The target was an HD domain-containing protein from unclassified Cyanobacteriota, possibly a single domain of it: MEPAQRIRIVGWLQERLPVEALNDALGTEKRVVELAQQFRFSGDTIVKVATAALLHNCATCFSVDELRLHPDAEDPHMSDFDRMSALSLRSFAAASIARREFRVGDNETLNAIRYHATGRAGMGTVEKLVCVAHKMQQNRKNPLFLDKVMRFIHYGDPDTLDGALMYLFDSQISYDLGVNELIHPRSVEARNELLLSLKARLAEGQRRPNRVGQWSSV

The starting design was a 66-residue minibinder: MERPPGLESLQAFIELFPDSFRAFLSSGSPDARAALELLRRAAAGRYTDEDEERSRRVTSRLLRAL

Predicted starting complex, target first:
């Protein structure tokens, strides 16, 4: 991201967001850039995840009633369940602000904003990185929890990003069950997709002739 | 640094997925037994660079077996 664009985004957020929401955007950006750098993703990927992280919560300045009247309340990507969720309403409005105010044109960045809280089946890498970073930032006051996730991620093995994200979705779902909060269907789909992807890679690995190990085909 | 990343990731796997790890042990998973041996070698000060690569591979296979 060009420094001038980052200055514009941060200035726009400072004028409109409470300090807590601004700190969440900056913290998510820092975490996602560190993840992307450690995994050695391209500079283009780093720009996309940084932009999505900075803007993911930019619609926090709107009430639920204002969000329902917002032009993006009719976004065709939104389900009926999304319209019942303040977090989903804000996420889709944030993507619209990113597109209109900051000229974000690529779908990878926009989808990382739209689905940062819920995930979805078929997430791309930009979406996965932003989801992990956002969930880590949400748990910033629980250092034992964060330490487990951060130690598990091995930057030589991309599967550990999927495993960490699956664990983070499971943790969120368990919390929601415990406090009787709604569980978004996309989060269940995202979690199941991650599990199926890992299982598929196990089966593929068992077919490789030069692997050493006691993998049971049965 | 401080602690080998492969060892740390293996230990953290057990901390993140403890019920799955117990199930792997109960089912006789060779990778679950290897994980315990690698942790014992680390605790005894006998953990090698070869063990570090083994830890990474064992963790990857256990993760894919969830």
């Amino acid at each position: 991201m060009e420094p001038a664009q980052r200055i514009r985004i941060v200035g726009w957020l400072q004028e409109r967001l409470p300090v807590e929401a601004l700190n969440d955007a900056l913290g998510t950006e820092k975490r996602v850039v560190e993840l992307a750098q450690q995994f050695r993703f391209s500079g283009d990927t780093i720009v996309k995840v940084a932009t999505a992280a900075l803007l993911h919560n930019c619609a926090t300045c709107f009430s639920v009633d204002e969000l329902r009247l917002h032009p993006d309340a009719e976004d065709p990507h939104m389900s009926d369940f999304d319209r019942m969720s303040a977090l989903s309403l804000r996420s889709f409005a944030a993507a619209s602000i990113a597109r209109r105010e900051f000229r974000v044109g690529d779908n990878e960045t926009l989808n990382a904003i739209r689905y940062h809280a819920t995930g979805r089946a078929g997430m791309g890498t930009v979406e996965k990185l932003v989801c992990v970073a956002h969930k880590m930032q949400q748990n910033r006051k629980n250092p034992l929890f964060l330490d487990k996730v951060m130690r598990f991620i091995h930057y030589g093995d991309p599967d550990t990003l999927d495993g960490a994200l699956m664990y983070l979705f499971d943790s969120q779902i368990s919390y929601d069950l415990g406090v009787n909060e709604l569980i978004h269907p996309r989060s269940v789909e995202a979690r199941n997709e991650l599990l199926l992807s890992l299982k598929a890679r196990l089966a593929e690995g068992q077919r490789r002739p030069n692997r050493v190990g006691q993998w049971s085909s049965v | 640094m401080e602690r080998p990343p492969g060892l740390e990731s293996l230990q953290a796997f057990i901390e993140l997925f403890p019920d799955s790890f117990r199930a792997f042990l109960s089912s006789g998973s060779p990778d679950a037994r290897a994980a315990l041996e690698l942790l014992r070698r680390a605790a005894a000060g006998r953990y090698t660079d070869e063990d570090e690569e083994r830890s990474r591979r064992v963790t990857s296979r256990l993760l894919r077996a969830l």

The site comprised the target's helical residues K148, R151, F152, D159, T160, G163, M166, Y167, L195, L198, K199, R201 and L202, with H154 and D157 in loops. The binder faced it mainly with helices 1 and 4. Below, positions up to 66 are the binder's and higher numbers are the target's. All structures and effects came from computational prediction, not measurement. Each mutant was built on and compared with the baseline, the best design up to that point.

The first mutant combined F17Y and R56S. F17, in the loop after helix 1, had packed against M166 and Y167, and R56 in helix 4 against H154. Predicted binding was greatly reduced, and no reliable complex was obtained. An added hydroxyl may have suited the nonpolar contact poorly, or serine may have been too short to reach H154; the pair did not separate these possibilities.

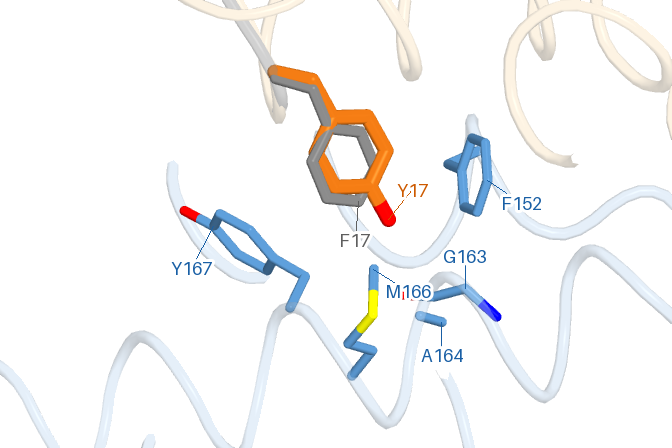
F17Y overlaid on the baseline pose near F152, M166 and Y167, with the old side chain gray, the new one orange and target residues blue. Dashes in these pictures mark polar contacts in a single prediction; the description keeps to bonds found in a majority of the models.

A12E was paired with P30E. A12 in helix 1 had rested against R151 and F152, while P30 in helix 3 made no consistent target contact. This mutant underperformed badly in silico, leaving its placement uncertain. Glutamate may have been too large and polar for the space beside F152, although an effect of P30E on the fold was not excluded.

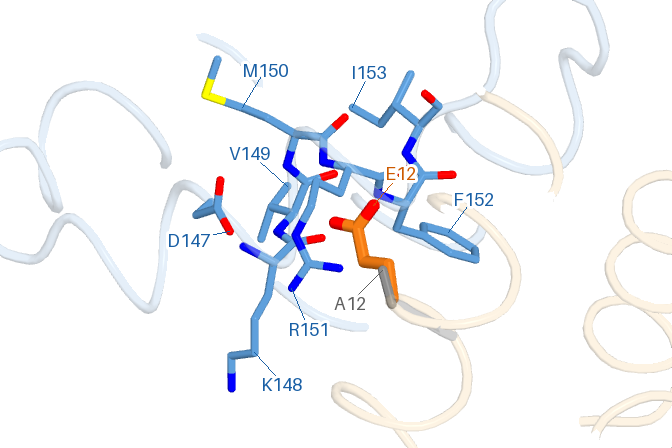
A12E overlaid on the baseline pose near K148, R151 and F152.

E8D and R61E were introduced together. E8 in helix 1 had formed a salt bridge with R151, and R61 in helix 4 only grazed L202. Predicted affinity was much lower, with no dependable binding mode. Aspartate keeps the charge but has less reach, which could have strained the bridge. The charge reversal at position 61 could also have been responsible.

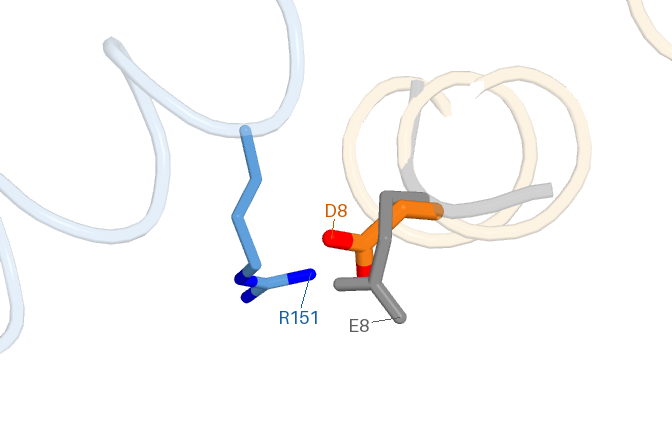
E8D beside the target's R151.

R61E was next combined with L66M, at the binder's C-terminus. R61 had brushed L202, and L66 lay at the margins of M166, L195 and K199. Predicted binding again fell sharply, and the complex could not be modelled with confidence. Such light contacts did not explain the loss. Its presence in both this mutant and the previous one made R61E a suspect, but it was never tested alone.

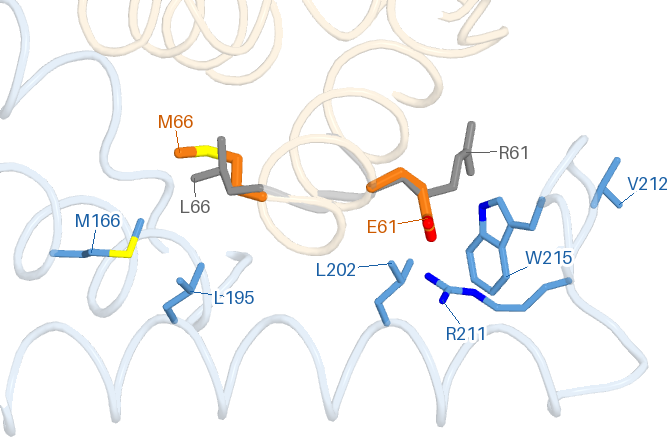
L66M and R61E overlaid on the baseline pose near M166, L195 and L202.

G6A changed a helix 1 glycine that made only glancing contact with H154. The mutant outperformed the baseline in silico, and G6A was carried forward. A6 touched H154 just as lightly, so contacts did not account for the gain. Alanine favors helices more than glycine does, and may have steadied the segment that presents E8 and S9.

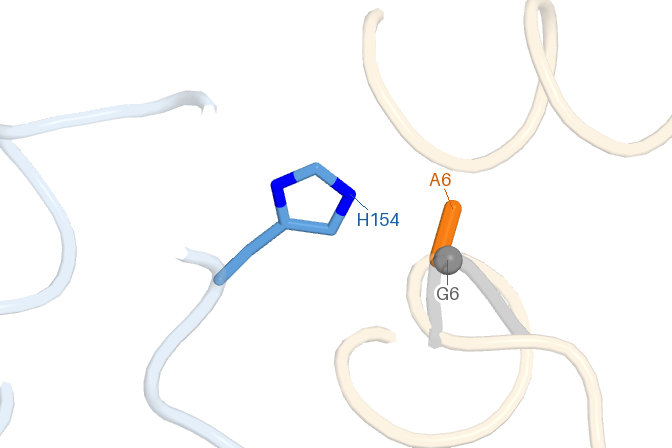
G6A beside the target's H154.

On this baseline, A12K was combined with R64N. A12 had lain against R151 and F152; R64 in helix 4 had formed a salt bridge with D159 and packed against R201 and L202. Predicted affinity dropped steeply, and no credible pose emerged. Either mutation offered an explanation: lysine would bring bulk and a like charge next to R151, while asparagine lacks the charge and length of R64.

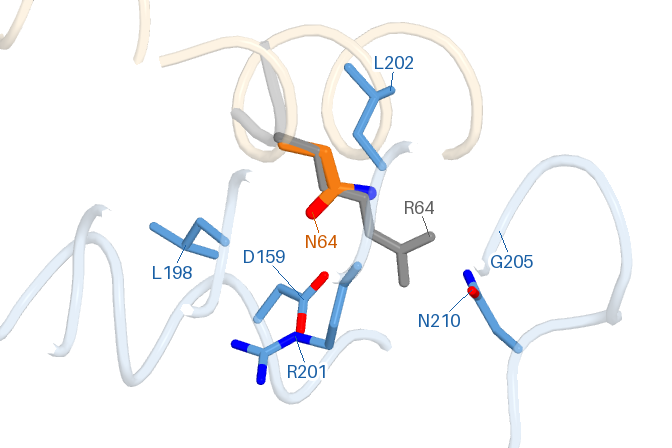
R64N overlaid on the baseline pose near D159, L198, R201 and L202.

F17I and R64W replaced the ring that contacted M166 and Y167 and the arginine that paired with D159. The mutant fell far below the baseline in silico and had no well-defined position on the target. Isoleucine lacks a flat aromatic face, and tryptophan cannot form a salt bridge. Both were plausible causes, and neither was isolated.

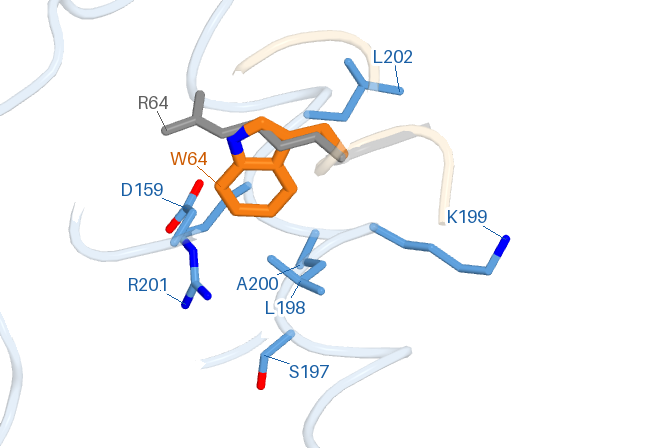
R64W overlaid on the baseline pose near D159, L198, R201 and L202.

L63T altered a helix 4 leucine nestled among F152, D159, T160, G163 and L198. This mutation alone greatly reduced predicted binding, and the model gave no trustworthy complex. Leucine probably filled the hollow over G163, which has no side chain. Threonine, being shorter, more polar and less suited to a helix, would be expected to fill it poorly.

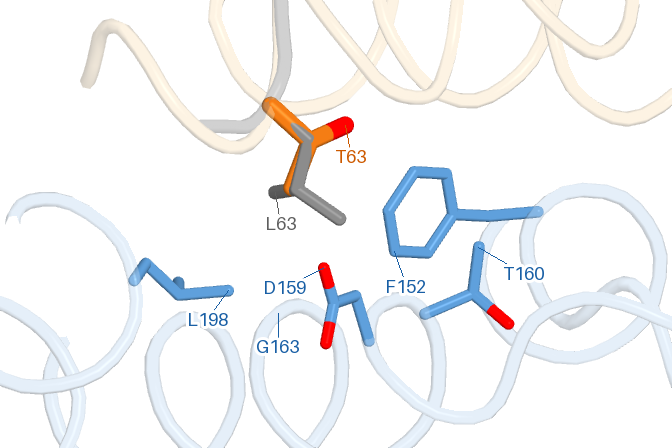
L63T overlaid on the baseline pose among F152, D159, T160, G163 and L198.

E15K reversed the charge of a helix 1 residue that had packed against K148 and formed a salt bridge with R151. Predicted affinity was far lower, and the binding mode was unresolved. The likely reason was electrostatic, since an attraction gave way to a positive charge facing two basic target side chains.

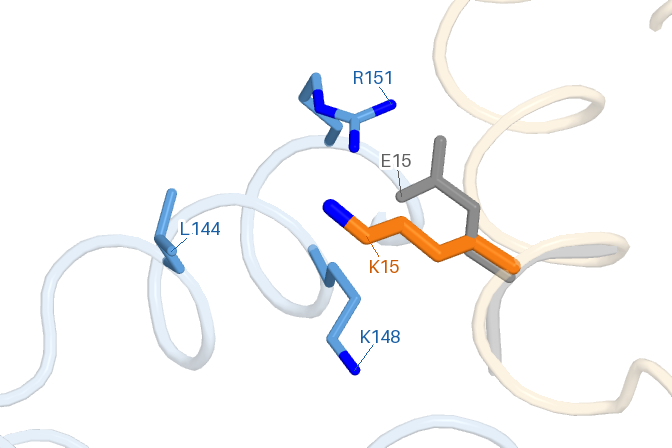
E15K overlaid on the baseline pose near L144, K148 and R151.

S9N modified a helix 1 serine that had hydrogen-bonded to the backbone of F152 and packed against F152 and H154, while its own backbone bonded to that of R151. The mutant underperformed by a wide margin in silico, without a convincing pose. Asparagine can also form hydrogen bonds, but its larger side chain may not have fitted where the two backbones approached so closely.

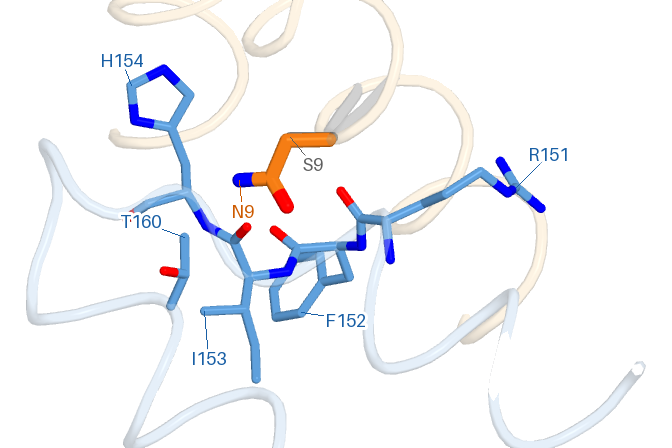
S9N overlaid on the baseline pose near R151, F152 and H154.

A43D was paired with L66I. A43 in helix 3 had no persistent target contact, and L66 only skimmed M166, L195 and K199. Predicted binding was essentially unchanged, and neither mutation was kept. D43 remained clear of the target, while I66 packed against M166 and made a backbone hydrogen bond to K199. These contacts at the chain end may have been too peripheral to matter, or were offset by A43D.

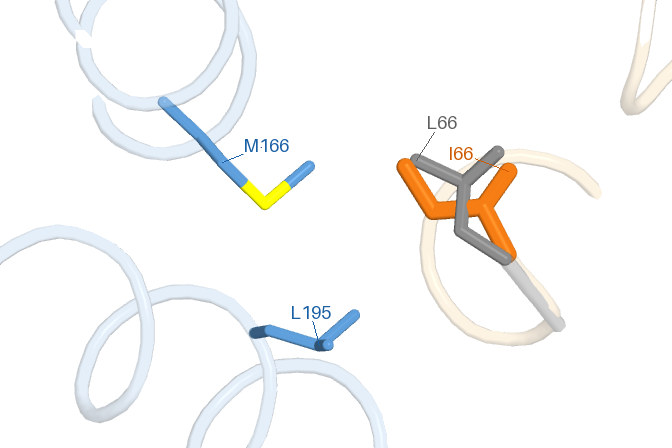
L66I beside the target's M166 and L195.

E8N substituted a neutral amide for the glutamate that formed a salt bridge with R151. Predicted affinity was lower, though the complex still formed in the model. N8 packed against R151 without the bridge, and elsewhere R64 gained contact with L198. The charge pair therefore appeared useful but not indispensable. Like aspartate, asparagine is also shorter than glutamate, so reach may have contributed.

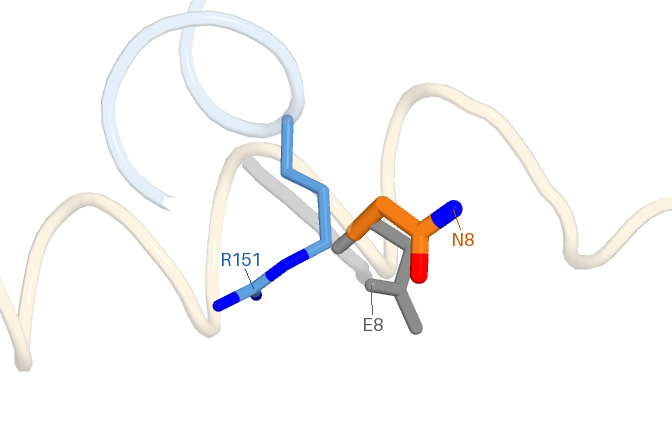
E8N beside the target's R151.

S9L placed a hydrophobic side chain where serine had hydrogen-bonded to the F152 backbone and contacted H154. Predicted binding was severely reduced, and the binder could not be placed reliably. Both a polar and a nonpolar larger residue had now fared poorly here, suggesting that small size, perhaps together with the precisely placed hydroxyl, was what the position required.

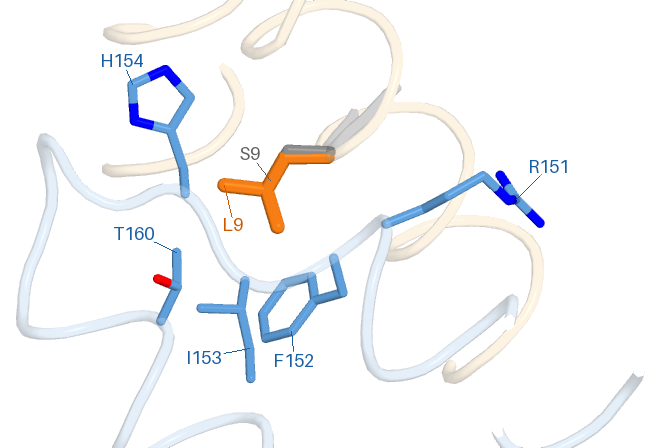
S9L overlaid on the baseline pose near R151, F152 and H154.

L16K changed a helix 1 leucine that had packed against K148, F152 and Y167. In silico, the mutant performed far worse than the baseline and yielded no secure pose. Lysine would carry a charge into a largely aromatic patch and close to K148, so both the cost of burying it and repulsion may have contributed.

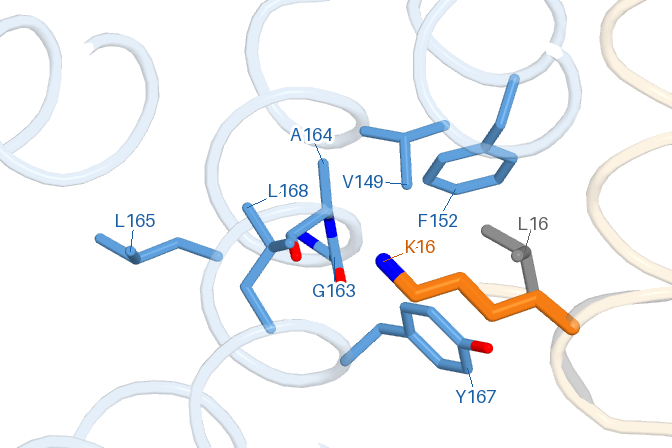
L16K overlaid on the baseline pose near V149, F152 and Y167.

L16M was combined with S60R. L16 had contacted K148, F152 and Y167, whereas S60 in helix 4 lay only loosely against D157 and D159 in the baseline. Predicted binding was improved, and both mutations were kept. M16 preserved the leucine's contacts, consistent with a need for an uncharged, hydrophobic residue. R60 packed against D157, R64 gained contact with L198, and L63 lost contact with T160. Arginine plausibly complemented the acidic patch, although it formed no modelled salt bridge, and the gain could not be assigned to either mutation alone.

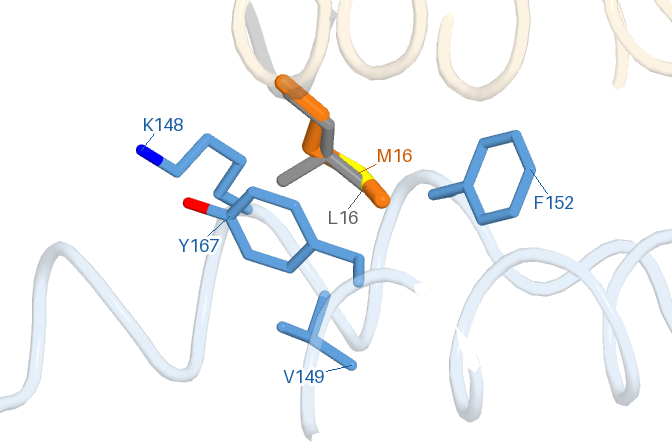
L16M among the target's K148, V149, F152 and Y167.

The best design overall carried G6A, L16M and S60R. It had a confidently predicted interface and far outperformed the starting design in silico: MERPPALESLQAFIEMFPDSFRAFLSSGSPDARAALELLRRAAAGRYTDEDEERSRRVTRRLLRAL

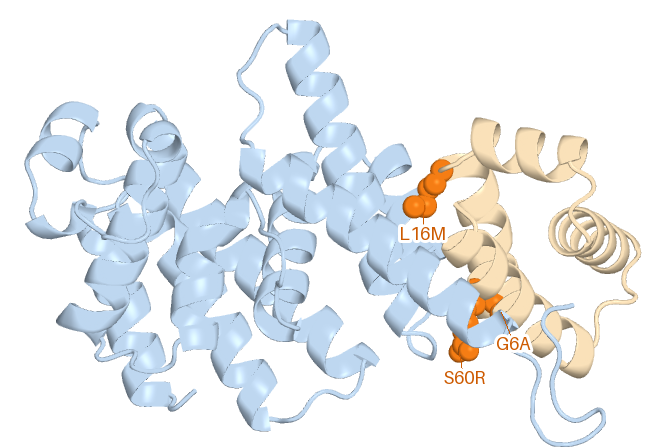
The final complex, with the target pale blue, the binder pale orange and side chains that differ from the start shown as orange spheres.

The predictions favored a hydrophobic center around the target's F152, flanked by complementary charges. The binder's A12, F13, M16 and L63 covered F152, and F17 lay against M166 and Y167. Single mutations gave the clearest guidance: a small serine at position 9 next to the target backbone, leucine at 63, and a nonpolar residue such as leucine or methionine at 16. Glutamates at 8 and especially 15 suited the basic K148 and R151 edge, and alanine was preferred to glycine at 6.

On the other flank, the favored design presented R60 and R64 to D157 and D159, with R56 against H154. Support for these arginines, and for keeping A12, F17 and R61, came only from paired mutations and was less certain. The predictions argued against enlarging position 9, placing positive charge at 15 or 16, neutralizing position 8, and making position 63 smaller and polar.